The target was a metalloregulator from Staphylococcus, possibly just one domain of it.

Target sequence: MLTEEKEDYLKAILTHDGDRSFVSNKTLSQYLNIKPPSVSEMVSRLEKSGYVTTKPYKGVQLSEQGLTYTLDIIKKAPITRIIFN

Starting nanobody, numbered sequentially along the chain: QVQLVESGGRLVQTGGSLRLSCAASGDTFRIYRMGWFRQAPGKEREFVAAIRWIDGSTYYADSVAGRFTISRDNAKNTVALQMNSLKPEDTAIYYCAAEVLTRSLTFTSYWGQGTQVTVSS

Predicted structure:
């Protein structure tokens, strides 16, 4: 389980379409109200842990592991279950 | 708010085929899953088929596996249900359902009004 701060980053990336495209560090900085050097440092940690990928001048995108983890914490259940109510 | 509109339900003969369609419109951020449920008179609504948007994985109730095929059109937020080898037991109102992730990261389920499928013997 990741820290609350790391999970907030992953959720922010998802909210800004980071499951389909790259999200700029500027977008994350503005959304999270966190200074750019701190955003860069956290993104690097998340990439090292395999939750995101980065691309120069494009920003950060969720990896498959990162997307699965983020959806699981939001849904509070594994995404492999089919539940309709 | 999201609206689901089904179409294609009609009367068909046993052994026949029918294709249902469902379109989602409105305030979607991400469709997570879409699928079909059905309800015959006097019975509980039961799961028929679903497709997960992230990877296109499909899921079927045992009673329809091998006869029904669910498919999607990502560009149109549309799913279709191809129903083959229809039996009288398939007679029901077929409801489209969607599980939608909102931009506030909350999952919400939506239902259509239903389309009647009647399979005569």
């Amino acid at each position: 389980m990741l820290t609350e701060e790391k999970e907030d980053y992953l959720k922010a990336i998802l909210t800004h379409d980071g499951d389909r495209s790259f999200v700029s560090n500027k977008t994350l900085s503005q959304y999270l109200n966190i200074k750019p050097p701190s955003v860069s440092e956290m993104v690097s940690r998340l990439e090292k842990s395999g939750y995101v990928t980065t691309k120069p001048y494009k920003g950060v995108q969720l990896s498959e592991q990162g997307l699965t983890y983020t959806l699981d914490i939001i849904k509070k259940a594994p995404i492999t279950r089919i539940i309709f109510n | 708010q999201v609206q689901l509109v089904e179409s294609g339900g009609r009367l068909v003969q046993t052994g026949g085929s029918l294709r249902l369609s469902c379109a989602a419109s409105g305030d979607t951020f991400r469709i997570y899953r879409m699928g079909w449920f059905r309800q015959a008179p006097g019975k509980e609504r039961e799961f028929v088929a679903a497709i997960r948007w992230i990877d296109g994985s499909t899921y079927y109730a045992d009673s329809v596996a091998g006869r029904f095929t669910i498919s999607r059109d990502n560009a149109k937020n549309t799913v279709a249900l191809q129903m083959n080898s229809l039996k009288p037991e398939d007679t029901a109102i077929y409801y489209c359902a969607a599980e939608v992730l909102t931009r506030s990261l909350t999952f919400t389920s939506y239902w259509g009004q239903g389309t009647q499928v009647t399979v005569s013997s």

Every structure and every effect on binding described here was computed, not measured.

The first mutant swapped L to G at position 105 and F to Y at position 107, both in the nanobody's CDR3, and was a poorer predicted binder than the start. Glycine removed a hydrophobic side chain, and tyrosine added a hydroxyl to a ring. Neither design could be placed reliably on the target, so no contacts explained the difference. The start remained the running best.

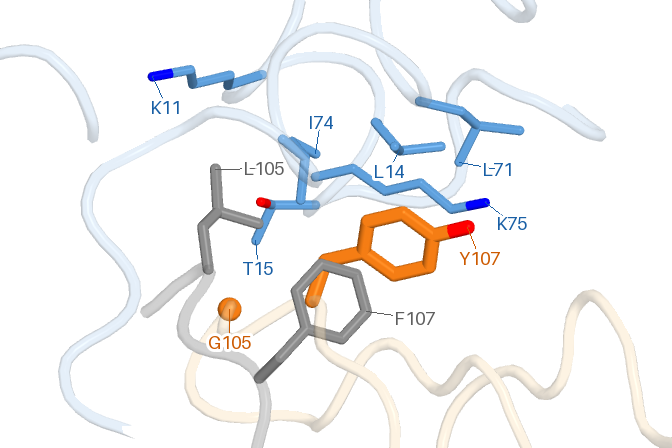
The swaps at 105 and 107 are shown near the target's K11, L14, L71, I74 and K75, with old side chains gray, new ones orange and target residues blue. Throughout, dashed lines are the polar contacts of just the one model drawn; only those that persist from model to model count as bonds in the text.

R to T at position 30, in CDR1, came with the same L to G at position 105, and this mutant too was expected to be a weaker binder. It gave up a positive charge as well as the leucine, but again there was no dependable pose to interpret. Both swaps were dropped.

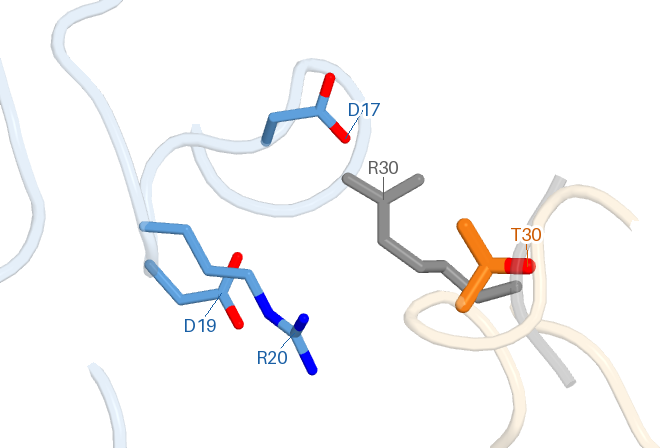
R to T at position 30 is shown with the target's D17, D19 and R20.

Three swaps came next: F to S at position 29, R to W at position 52 and L to F at position 101. The mutant was a far better predicted binder, and now a well-defined pose appeared. In CDR1, S29 hydrogen-bonded to the target's R20. In CDR2, W52 lay against the target's I79. In CDR3, F101 nestled among the target's L14, D19, L67 and L71, a largely hydrophobic patch plausibly suited to a broad ring. The credit could not be divided, and all three swaps were carried into the new running best.

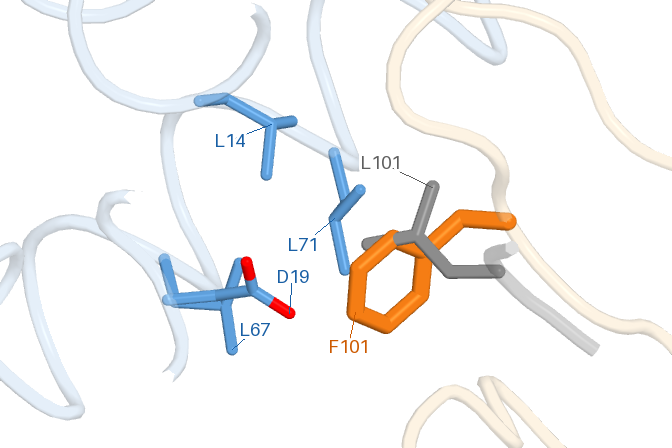
L to F at position 101 is shown with the target's L14, D19, L67 and L71, the old binder laid onto the new pose.

Swapping Y to N at position 59 and F to M at position 101 gave a much poorer predicted binder, with no reliable pose. In the running best, Y59 of CDR2 rested on the target's T80, while F101 filled the leucine patch. A small polar amide and a flexible methionine probably could not replace those two flat rings.

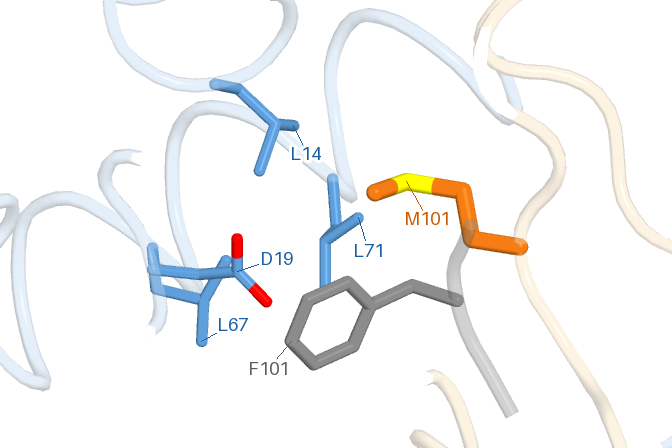
F to M at position 101 is shown with the target's L14, D19, L67 and L71.

With I to A at position 54 and E to D at position 99, the nanobody was expected to be a far weaker binder. Its I54, in CDR2, had touched the target's E64 and L67, and its E99, in CDR3, had formed a salt bridge with the target's K75 while leaning on I82. Both swaps shortened a side chain, so either might have fallen short of its partners. The pose became uncertain.

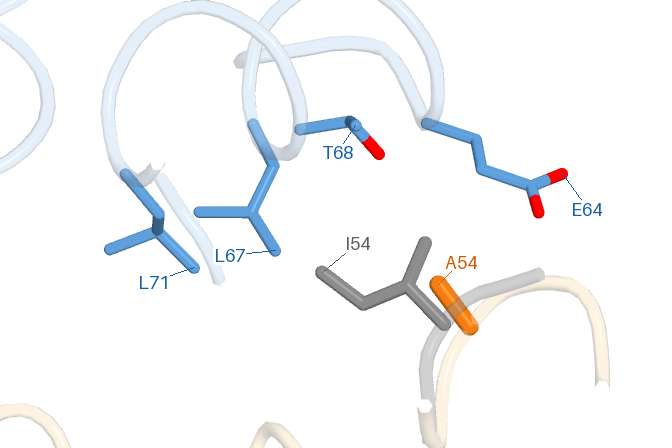
I to A at position 54 is shown with the target's E64, L67, T68 and L71, the mutant laid onto the earlier pose.

Another mutant combined D to N at position 27, I to Y at position 54 and S to P at position 109. It was a much poorer predicted binder and could not be placed with confidence. Asparagine removed the CDR1 charge that had paired with the target's R20, and tyrosine may have been too bulky beside the target's E64 and L67. Proline also lacked the hydroxyl of S109, which had hydrogen-bonded to the target's backbone at I83.

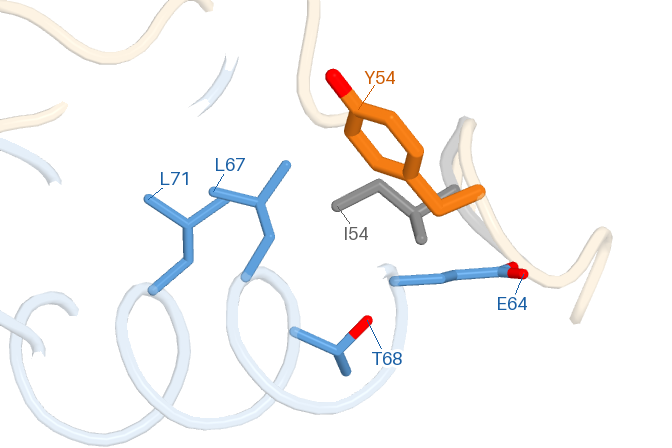
I to Y at position 54 is shown with the target's E64, L67, T68 and L71, the mutant laid onto the earlier pose.

G to T at position 35, together with S to P at position 109, produced a better predicted binder. The glycine, at the end of CDR1, had made no consistent contact, whereas T35 reached the target's I82. P109 gave up the hydrogen bond to the target's I83 and only grazed N85. That bond was apparently dispensable, so its loss was unlikely to explain the previous result alone. Added packing or stiffer loops may have helped, and both swaps joined the running best.

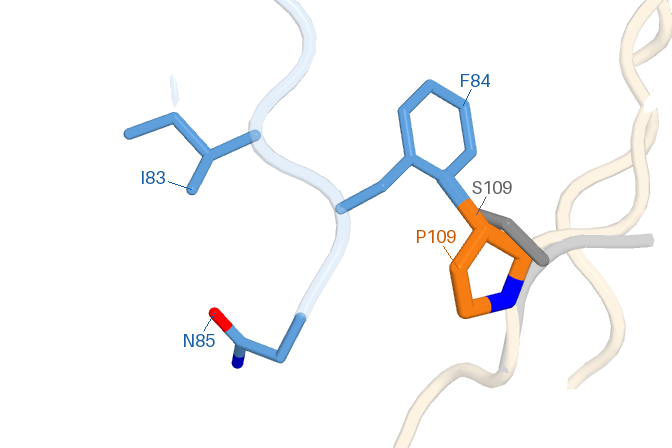
S to P at position 109 is shown with the target's I83, F84 and N85.

The next mutant took T back to G at position 35 and added E to N at position 99 and P to I at position 109. It was expected to be a much weaker binder, and no clear pose survived. An earlier running best had held its pose with G35, and P109 had hardly met the target. Suspicion therefore fell on the neutral N99, which could not form a salt bridge with the target's K75.

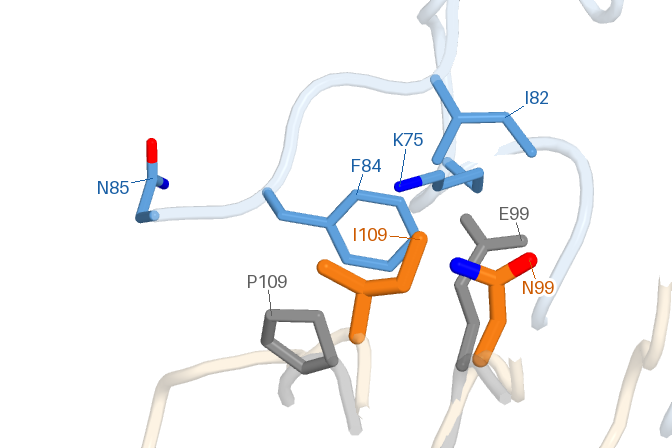
The swaps at 99 and 109 are shown with the target's K75, I82, F84 and N85, the mutant laid onto the earlier pose.

A far poorer predicted binder came from E to D at position 99 with F to Y at position 107. F107 had sat against the target's L71, I74 and K75, where an added hydroxyl might have been buried without a partner. Aspartate kept the charge at 99 but had less reach. Either could have accounted for the loss of a reliable pose.

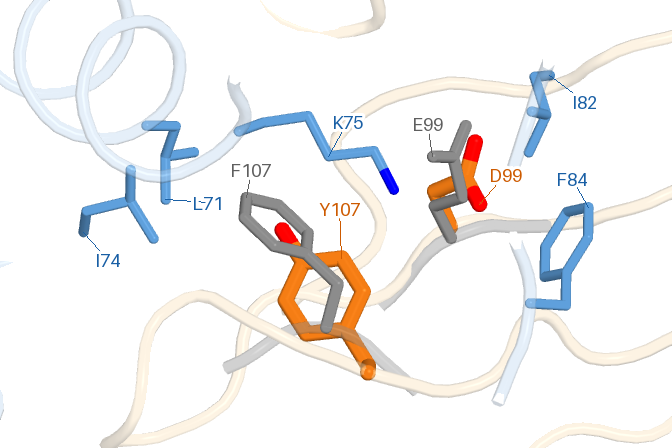
The swaps at 99 and 107 are shown with the target's L71, I74, K75, I82 and F84, the mutant laid onto the earlier pose.

D to E at position 27, Y to W at position 59 and E to D at position 99 were all conservative swaps, yet the mutant was expected to be a far weaker binder. It had no dependable pose. The two acids had paired with the target's R20 and K75, and Y59 had by now settled against the target's I79. Every mutant with D99 had fared badly, which suggested that a salt bridge here needed the proper length as well as the proper charge.

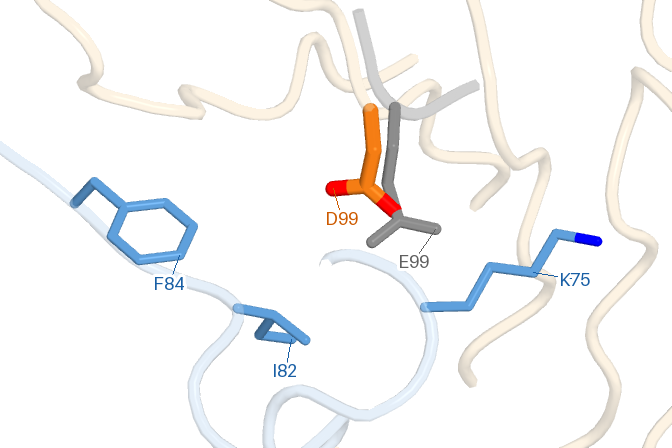
E to D at position 99 is shown with the target's K75, I82 and F84.

When S went to G at position 29 and F to L at position 107, the result was a much poorer predicted binder, again without a settled pose. Glycine had no hydroxyl for the target's R20 and may have loosened CDR1. Leucine was still hydrophobic, but probably covered the target's L71, I74 and K75 less fully than a ring.

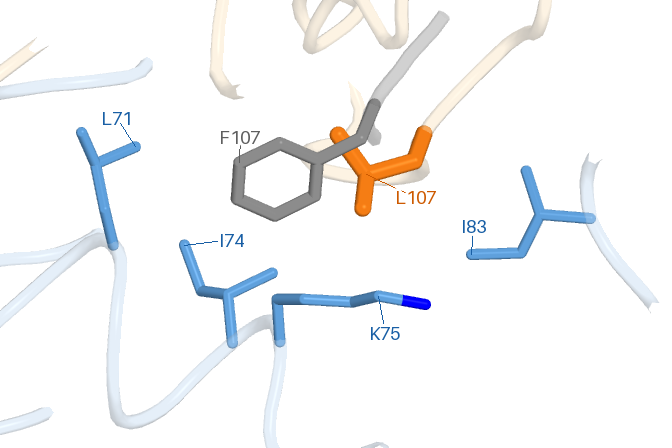
F to L at position 107 is shown with the target's L71, I74, K75 and I83.

R to Y at position 33 and R to E at position 103 made a mutant expected to be a much weaker binder. Locally, the CDR1 swap looked helpful: R33 had sat near the like charge of the target's K75, whereas Y33 hydrogen-bonded to that residue's backbone and touched the target's I82. But R103, in CDR3, had gripped the target's T15 through backbone hydrogen bonds and formed a salt bridge with D17. E103 lost all of this, and its backbone bonded to the target's Y31 instead.

The whole pose shifted. The nanobody's Y32, F47 and W52 found new contacts with the target's I74, I83 and L71, respectively, while its D27, S29 and R30 all let go of the target's R20. Reversing a charge beside an acidic target loop was a plausible cause, and the new contacts did not compensate.

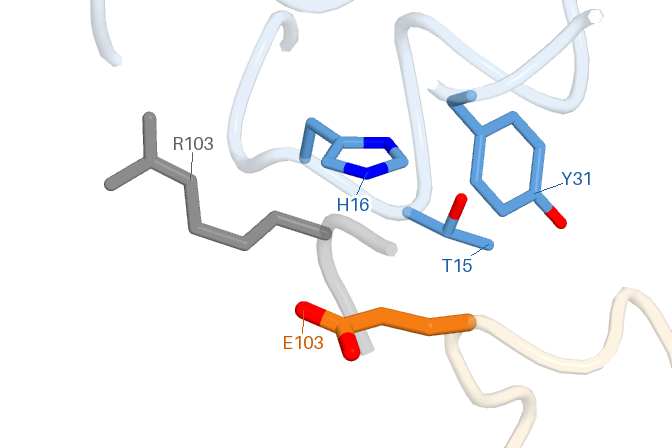
R to E at position 103 is shown with the target's T15, H16 and Y31, the old binder laid onto the new pose.

The mutant with Y to K at position 32 and L to H at position 105 was a far poorer predicted binder and could not be placed reliably. In CDR1, Y32 had laid its ring on the target's L71 and K75 and hydrogen-bonded to D72. In CDR3, L105 had fitted against the target's K11, L14 and I74. Both swaps put more polar groups on hydrophobic surfaces, and K32 may also have been repelled by the target's K75.

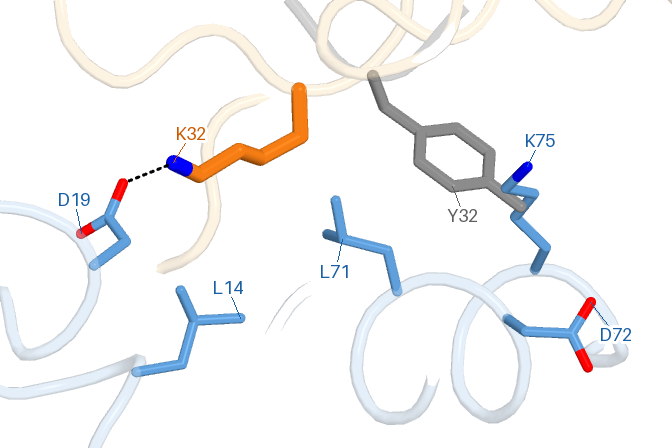
Y to K at position 32 is shown with the target's L14, D19, L71, D72 and K75.

R to F at position 30, I to R at position 54 and F to M at position 101 together gave a mutant expected to be a far weaker binder. R30 had lain against the target's R20, despite their like charges, and formed salt bridges with both D17 and D19, which phenylalanine could not do. Arginine at 54 might have paired with the target's E64, but with the ring at 101 also gone, no reliable pose emerged to show it.

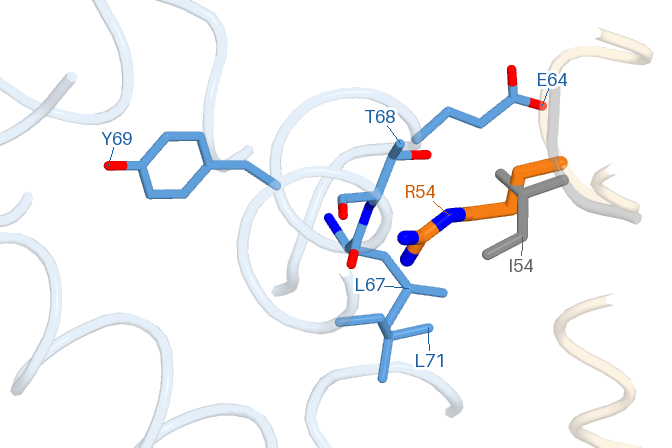
I to R at position 54 is shown with the target's E64, L67, T68, Y69 and L71, the mutant laid onto the earlier pose.

Swapping Y to I at position 32 and E to Q at position 99 also yielded a much poorer predicted binder with an uncertain pose. Isoleucine could not hydrogen-bond to the target's D72, and glutamine had the length of glutamate without its charge. Both original residues had contacted the target's K75, so this pair probably undermined one site from two sides.

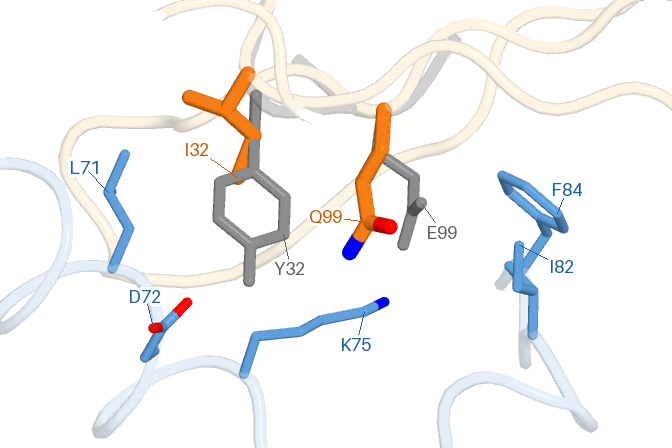
The swaps at 32 and 99 are shown with the target's L71, D72, K75, I82 and F84, the mutant laid onto the earlier pose.

After R to Q at position 30 and Y to S at position 59, the nanobody was expected to be a much weaker binder. Glutamine was polar but offered no charge to the target's D17 and D19, and serine was probably too small to cover the target's I79. No clear pose remained, and the running best stood.

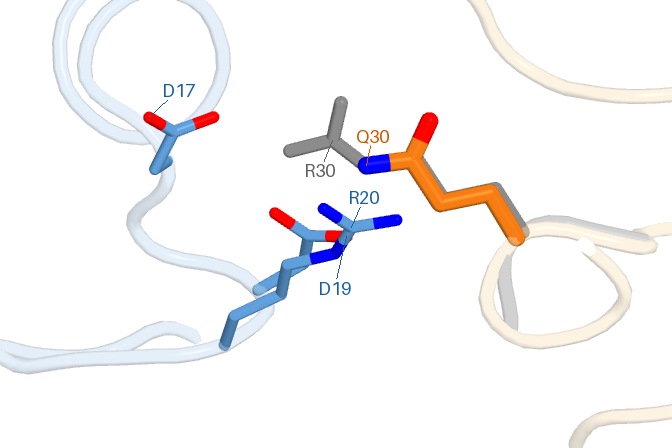
R to Q at position 30 is shown with the target's D17, D19 and R20, the mutant laid onto the earlier pose.

A to S at position 97 and T to I at position 108, both in CDR3, gave a better predicted binder. Neither position touched the target consistently before or after, so their contacts did not explain the gain. An indirect effect on the loop's shape was possible. Both swaps were carried into the running best.

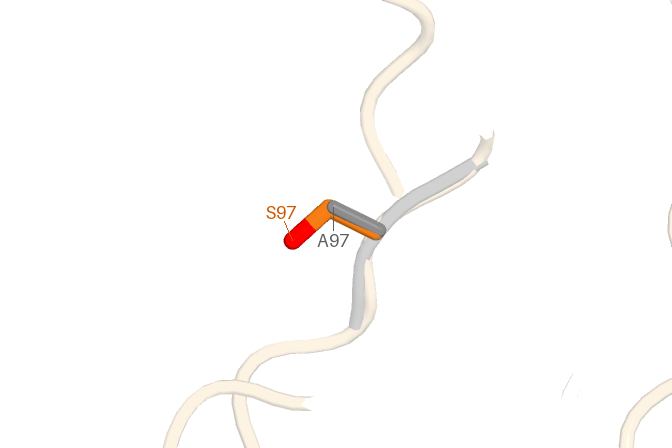
A to S at position 97 is shown with the old binder laid onto the new pose and no target residue near enough to draw.

R to L at position 30, Y to A at position 32 and I to F at position 54 made a far poorer predicted binder, lacking a dependable pose. Leucine could not form the salt bridges to the target's D17 and D19. Alanine removed both the ring on the target's L71 and K75 and the hydroxyl for D72. Phenylalanine may also have crowded the target's E64 and L67.

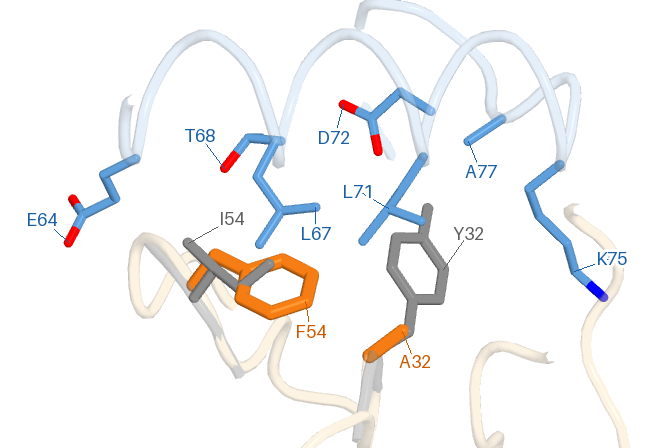
The swaps at 32 and 54 are shown with the target's E64, L67, T68, L71, D72, K75 and A77, the mutant laid onto the earlier pose.

With I to V at position 54, Y to S at position 59 and F to M at position 107, the mutant was expected to be a far weaker binder. It did keep a pose, in which V54 still touched the target's E64 and L67. However, S59 lost the target's I82 and F84, where Y59 had lain in the running best, and M107 kept the target's L71 but lost I74 and K75. The missing rings seemed the likelier cause.

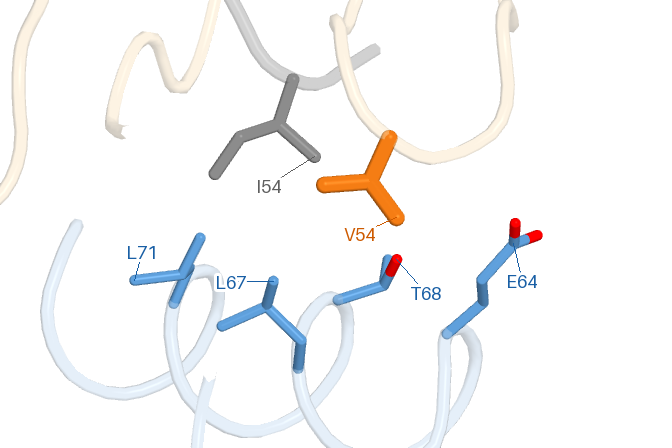
I to V at position 54 is shown with the target's E64, L67, T68 and L71.

The best design overall was therefore the one that had gained S97 and I108, on top of S29, W52, F101, T35 and P109. It was a far better predicted binder than the start, with a confidently modelled interface.

Its sequence was: QVQLVESGGRLVQTGGSLRLSCAASGDTSRIYRMTWFRQAPGKEREFVAAIWWIDGSTYYADSVAGRFTISRDNAKNTVALQMNSLKPEDTAIYYCSAEVFTRSLTFIPYWGQGTQVTVSS

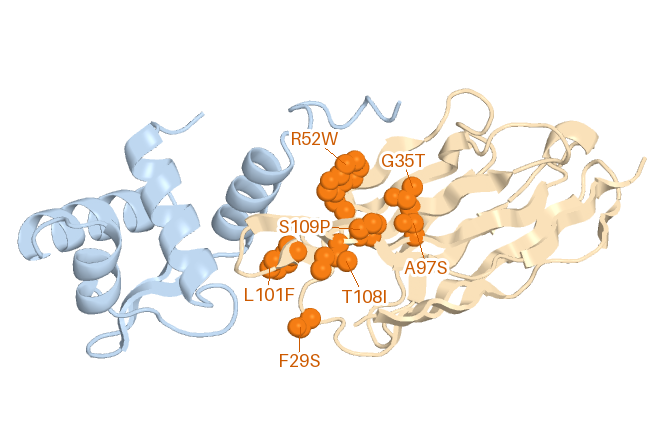
The whole final complex is shown with the target pale blue, the binder pale orange and the side chains that differ from the start as orange spheres.

What did this target want? Swaps always came in groups, so each preference was an inference. The predictions favored hydrophobic cover for the target's helical face around L14, L67, L71 and I74, supplied by phenylalanines at binder positions 101 and 107, leucine at 105 and a compact branched side chain at 54. Tyrosine at binder position 32 added a ring and a hydrogen bond to the target's D72. Near the target's C-terminus, the binder's F47, A50 and Y59 gathered around F84, while its W52 and D55 engaged R81.

Around that packing, the predictions favored matched charges: arginines at binder positions 30 and 103 for the target's D17 and D19, aspartate at 27 and serine at 29 for the target's R20, and a full-length glutamate at 99 for the target's K75. They disfavored mutants that neutralized, reversed or shortened those charged side chains, traded the contacting rings for smaller or more polar groups, or put a bulky residue at binder position 54.